Scientist: The target is a eukaryotic BolA-like protein, with this sequence: MHAALAARLDAVHVKVTDVSGGCGSMFDIEVASEQFEGQSRVKQHRMVNEILKEEIKSMHGLTIRTMTPTQFANKA

The starting design is a 94-residue minibinder: SAERRVDRFFARHRRRIARFAERNWDRIERRFERAGVDLSEVGLIVHGGRPMTPADVYFEDLLPLIKYALRSSSAAIRRLALEEFARTERAARQ

How does it sit?

Colleague: All structures and binding effects here are computed predictions, not measurements. A binder strand carrying Leu44 and Val46 pairs with the target strand at Ile64 and Leu62. The binder's second helix lays Val57, Tyr58 and Asp61 against the target helix bearing Val42, His45 and Arg46. In a binder loop, Asp38, Ser40 and Glu41 gather around target Lys75.

Scientist: In the first trial, estimate whether changing binder leucine 39 to glutamine, glutamate 41 to arginine and aspartate 61 to asparagine improves, impairs or maintains binding.

Colleague: It likely impairs it, so the start remains the current lead. Binder Gln39 hardly reaches target Arg41, and the charge reversal removes salt bridges to target Arg65 and Lys75. Binder Asn61 still hydrogen-bonds to target His45. The loop losses look costly, though no substitution is isolated.

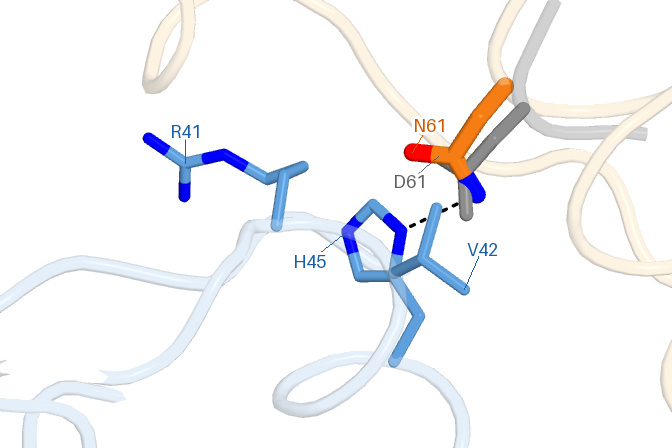
Binder aspartate 61 to asparagine, with the old side chain gray, the new one orange, and target Arg41, Val42 and His45 blue. Each close-up shows one of several predicted models, with close polar atoms joined by dashes; the text follows the consensus of the predictions, so the two can differ.

Scientist: Would the binder bind better or worse after aspartate 38 to arginine?

Colleague: Worse, by prediction, so aspartate stays. It forms a salt bridge with target Lys75, whereas the arginine cannot be placed reliably. A positive charge probably suits that neighbor poorly.

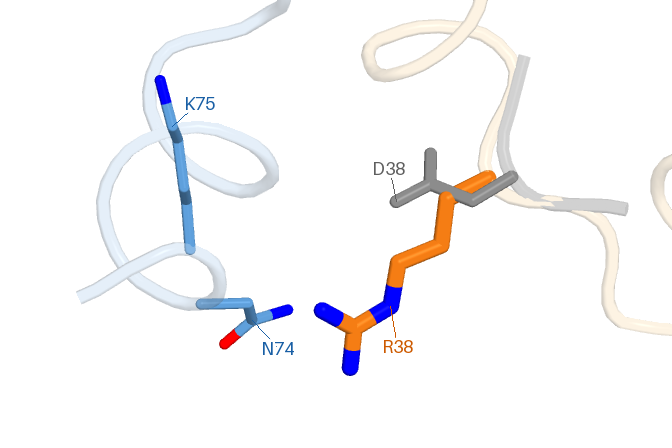
Binder aspartate 38 to arginine, with target Asn74 and Lys75.

Scientist: Does the glycine 43 to proline variant bind more tightly than the current lead?

Colleague: Yes, it is predicted to, and it becomes the current lead. The glycine only grazes target Thr63, Ile64 and Arg65, while proline rests against Arg65. Its ring also restricts the backbone, which may steady the loop just before the binder's strand.

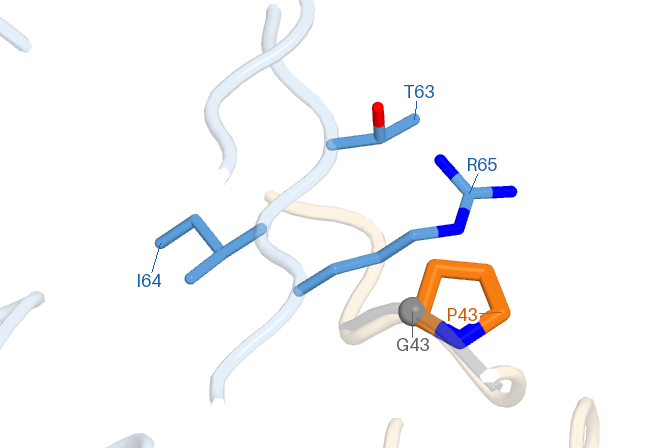
Binder glycine 43 to proline, with target Thr63, Ile64 and Arg65.

Scientist: True or false: aspartate 38 to threonine would boost the binder's affinity.

Colleague: False; predicted affinity falls sharply, and the substitution is dropped. Threonine makes no lasting contact, and target Lys75 also loses its bonds to binder Ser40 and Glu41. The aspartate may organize that whole cluster, though the contacts do not establish why threonine fares worse than arginine.

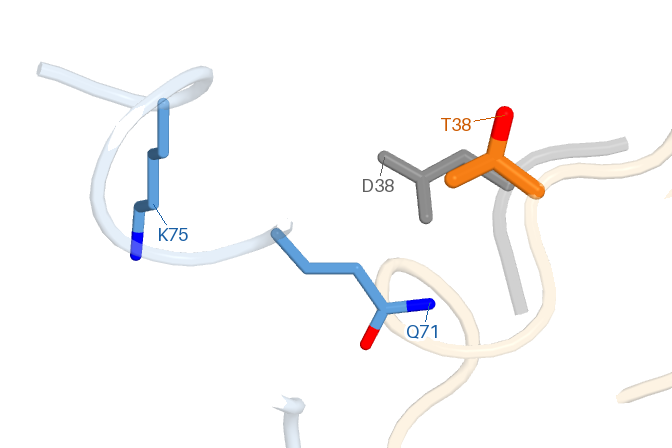
Binder aspartate 38 to threonine, with target Gln71 and Lys75.

Scientist: Is combining leucine 44 to valine, valine 46 to phenylalanine and glycine 48 to aspartate likely to harm binding?

Colleague: Yes, it is predicted to be very harmful, and none is kept. The original residues pair their backbones with target Ile64, Leu62 and His60, respectively. None of the replacements has a dependable modelled position. Phenylalanine might crowd the patch around target Ile56, but that is a guess.

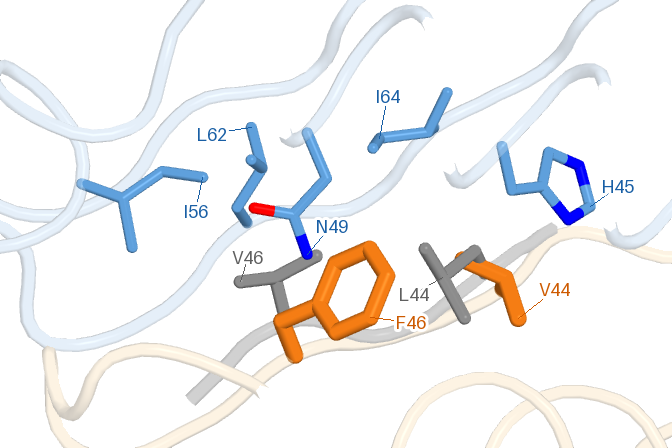
Binder valine 46 to phenylalanine and leucine 44 to valine, with target His45, Asn49, Ile56, Leu62 and Ile64.

Scientist: Estimate whether aspartate 61 to leucine improves, impairs or maintains binding.

Colleague: It likely improves it, and joins Pro43 in the current lead. This helix position gives up its hydrogen bond to target His45 and lies against target Arg41 and Val42. Binder Leu44 gains contact with target Arg41 and Gln44, although some packing elsewhere is lost. Leucine is plausibly easier to bury here than a charged carboxylate.

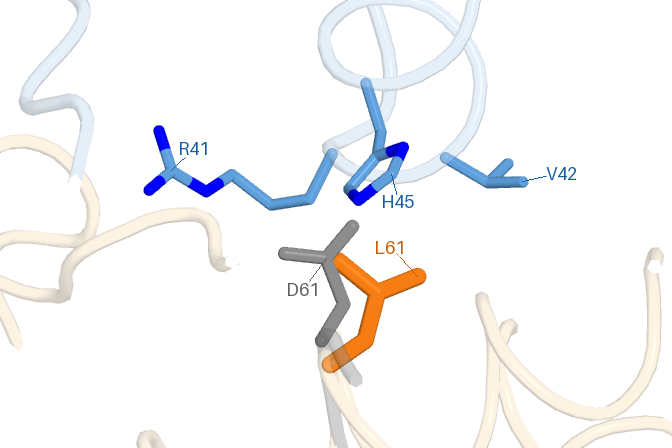
Binder aspartate 61 to leucine, with target Arg41, Val42 and His45.

Scientist: Would binding be better or worse after serine 40 to threonine, valine 57 to isoleucine and proline 64 to serine?

Colleague: Better, as modelled, and all three carry forward. Binder Thr40 adds contact with target Gln71. Binder Ile57 spans target Val42, His45 and Arg46, where valine in the preceding lead meets only His45. Binder position 64 makes no steady contact either way. Fuller packing may explain the gain, but this trial cannot divide the credit.

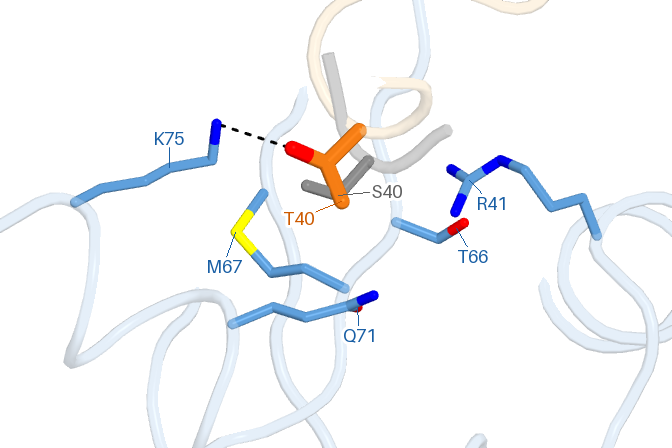
Binder serine 40 to threonine, with target Met67, Gln71 and Lys75.

Scientist: Does reverting threonine 40 to serine give tighter binding than the current lead?

Colleague: No, predicted binding is about as tight, so threonine stays. Both residues touch target Met67 and Gln71 and hydrogen-bond to Lys75. The extra methyl seems dispensable, suggesting that the previous gain comes from binder Ile57, Ser64 or both.

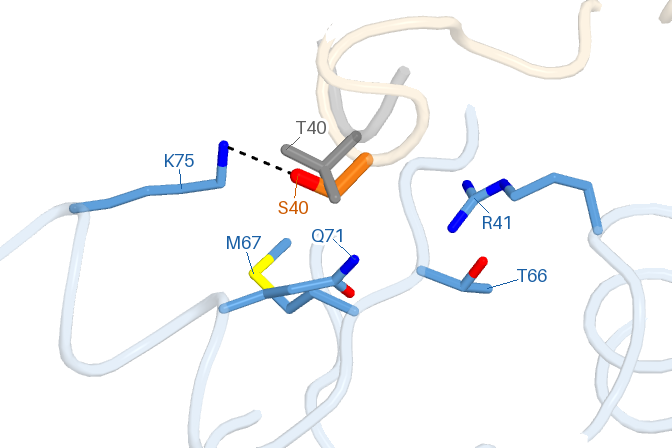
Binder threonine 40 to serine, with target Met67, Gln71 and Lys75.

Scientist: True or false: glutamate 41 to tyrosine, proline 54 to tryptophan and isoleucine 57 to histidine would together boost affinity.

Colleague: False; computed affinity goes down, and the current lead stands. Binder Tyr41 replaces the salt bridge to target Lys75 with a hydrogen bond and packing. Binder Trp54 reaches target Val42, and binder His57 bonds to target His45, but packing against target Thr63 disappears. The new contacts apparently fail to repay the losses.

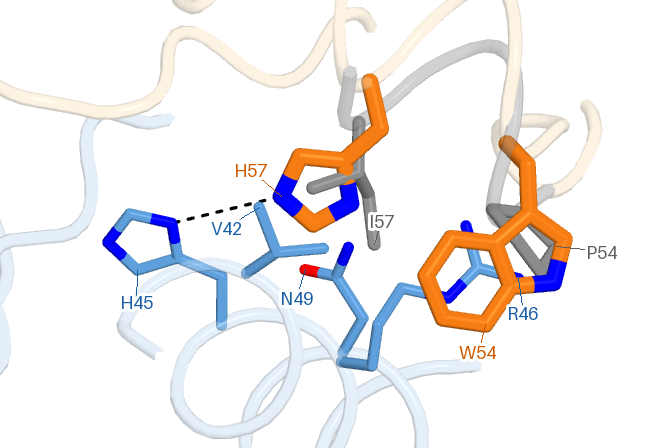
Binder isoleucine 57 to histidine and proline 54 to tryptophan, with target Val42, His45, Arg46 and Asn49.

Scientist: Is isoleucine 45 to valine likely to be harmful?

Colleague: No, likely neutral, and isoleucine is retained. Shortening this strand residue leaves it only brushing target Leu62 and Thr63, so its packing against Thr63 seems to contribute little.

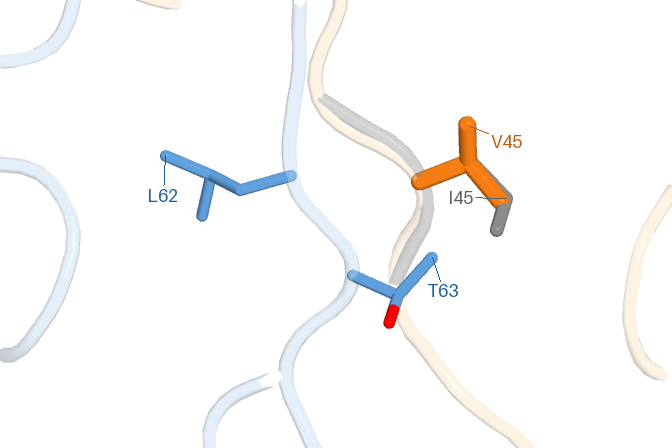
Binder isoleucine 45 to valine, with target Leu62 and Thr63.

Scientist: Estimate whether proline 51 to glutamate improves, impairs or maintains binding.

Colleague: It likely maintains it, and is not adopted. The loop proline leans on target Lys53 and Lys57, while glutamate sits near the similarly charged target Glu50. That looks unfavorable, so the contacts do not explain the tolerance.

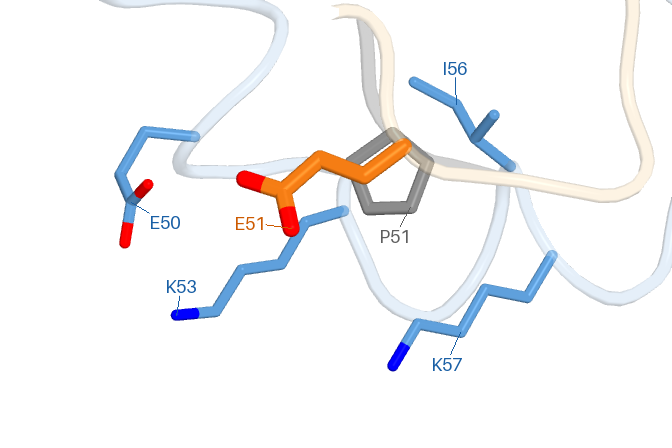
Binder proline 51 to glutamate, with target Glu50, Lys53 and Lys57.

Scientist: Would the binder bind better or worse after threonine 40 to tyrosine?

Colleague: Worse, the prediction says, so threonine remains. Tyrosine lies against target Met67, Gln71 and Lys75 but loses the hydrogen bond to that lysine, and the salt bridges from binder Asp38 and Glu41 go too. Since serine and threonine both serve, a small hydroxyl side chain seems to fit this cluster best.

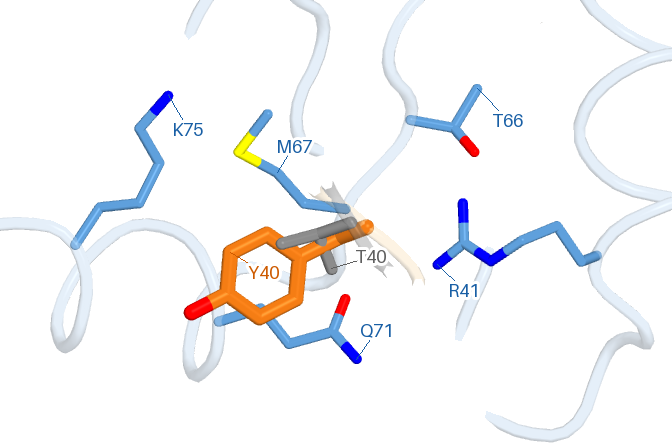
Binder threonine 40 to tyrosine, with target Met67, Gln71 and Lys75.

Scientist: Does a variant with leucine 44 to aspartate, proline 51 to tyrosine and leucine 61 to valine bind more tightly than the current lead?

Colleague: No, it is expected to bind far less tightly and is discarded. Binder Asp44 keeps the strand pairing and gains polar bonds to target Arg41 and His45, and binder Tyr51 bonds to target Glu50. However, binder Val61 scarcely reaches target Val42 and His45. Burying a charge while thinning the nonpolar packing may outweigh the new bonds.

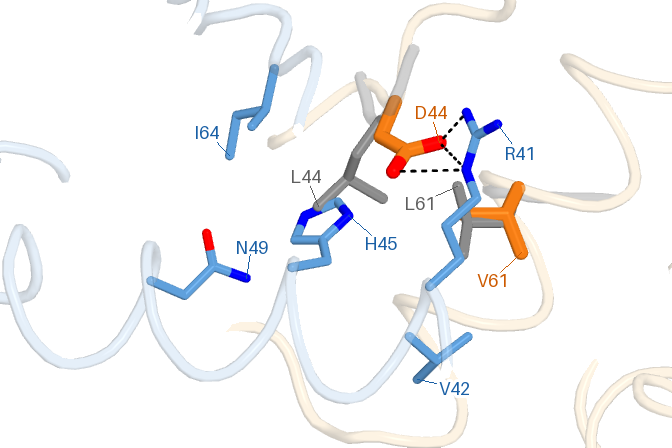
Binder leucine 44 to aspartate and leucine 61 to valine, with target Arg41, Val42, His45 and Ile64.

Scientist: True or false: glutamate 41 to alanine, proline 43 to asparagine and isoleucine 57 to asparagine would boost affinity.

Colleague: False; predicted affinity drops steeply, and none carries forward. Alanine cannot form the salt bridge to target Lys75. Binder Asn43 and Asn57 hydrogen-bond to target Arg65 and His45, respectively, where their predecessors pack. Lost charge pairing and reduced packing could both contribute.

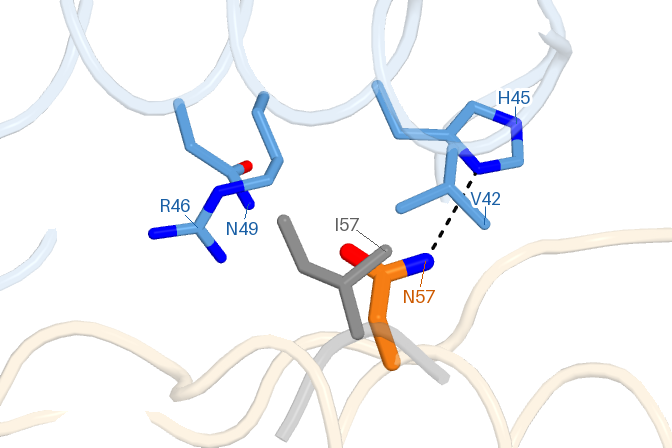
Binder isoleucine 57 to asparagine, with target Val42, His45 and Arg46.

Scientist: Is a trial of threonine 40 to serine, glutamate 41 to arginine and isoleucine 57 to valine likely to harm binding?

Colleague: Yes, likely very harmful, so the current lead holds. Binder Arg41 brings positive charge beside target Lys75, which loses its bonds to binder positions 38, 40 and 41. Binder Val57 retains only target Val42. Serine alone is neutral, which points toward the other two substitutions without separating them.

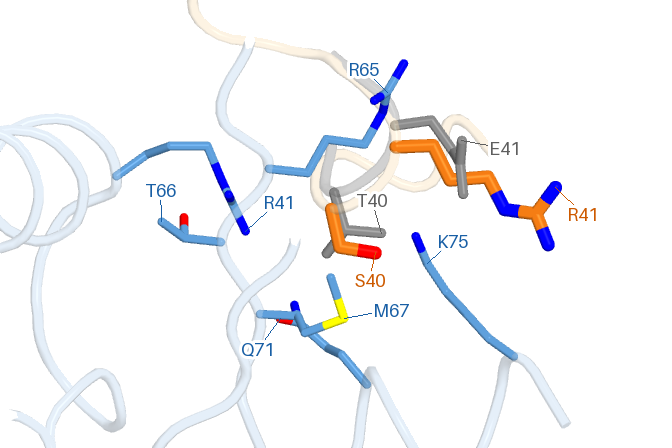
Binder threonine 40 to serine and glutamate 41 to arginine, with target Arg65, Met67, Gln71 and Lys75.

Scientist: Estimate whether leucine 39 to methionine, glycine 48 to asparagine and tyrosine 58 to histidine improve, impair or maintain binding.

Colleague: They likely maintain it, leaving the current lead unchanged. Binder Met39 still lies against target Arg41, adding a backbone hydrogen bond. Binder Asn48 preserves the backbone bond to target His60, and binder His58 still meets target Val42. Each replacement seems able to do its predecessor's job.

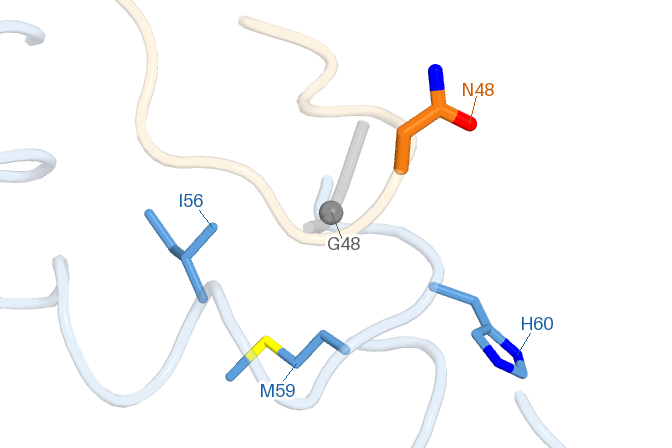
Binder glycine 48 to asparagine, with target Ile56, Met59 and His60.

Scientist: Which design comes out best overall?

Colleague: The one combining serine 40 to threonine, glycine 43 to proline, valine 57 to isoleucine, aspartate 61 to leucine and proline 64 to serine. It is predicted to bind far better than the start, with a confidently modelled interface.

Its sequence is: SAERRVDRFFARHRRRIARFAERNWDRIERRFERAGVDLTEVPLIVHGGRPMTPADIYFELLLSLIKYALRSSSAAIRRLALEEFARTERAARQ

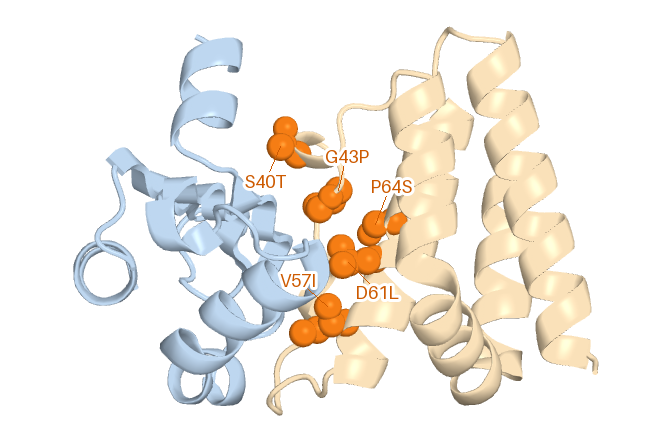
The final complex, with the target pale blue, the binder pale orange and side chains that differ from the start as orange spheres.

Scientist: What does this target want from a binder?

Colleague: The predictions favor three features. One is an acidic binder loop around target Lys75, with Asp38 and Glu41 flanking a small serine or threonine at 40. Another is backbone pairing with the target's strand, through nonpolar binder Leu44 and Val46, with Pro43 leading in. The third is a nonpolar helix face against target Val42 and His45. There, binder Leu61 helps on its own, while support for Ile57 comes only from combined substitutions.

Binder positions 39, 45, 48, 51 and 58 each tolerate at least one replacement. The predictions disfavor removing the acid at 38 or putting a bulky ring at 40. With less certainty about individual causes, they also argue against losing the acid at 41, remodelling 44 and 46, or placing smaller or polar residues at 57 and 61. Extra hydrogen bonds along the target helix do not appear to make up for lost packing.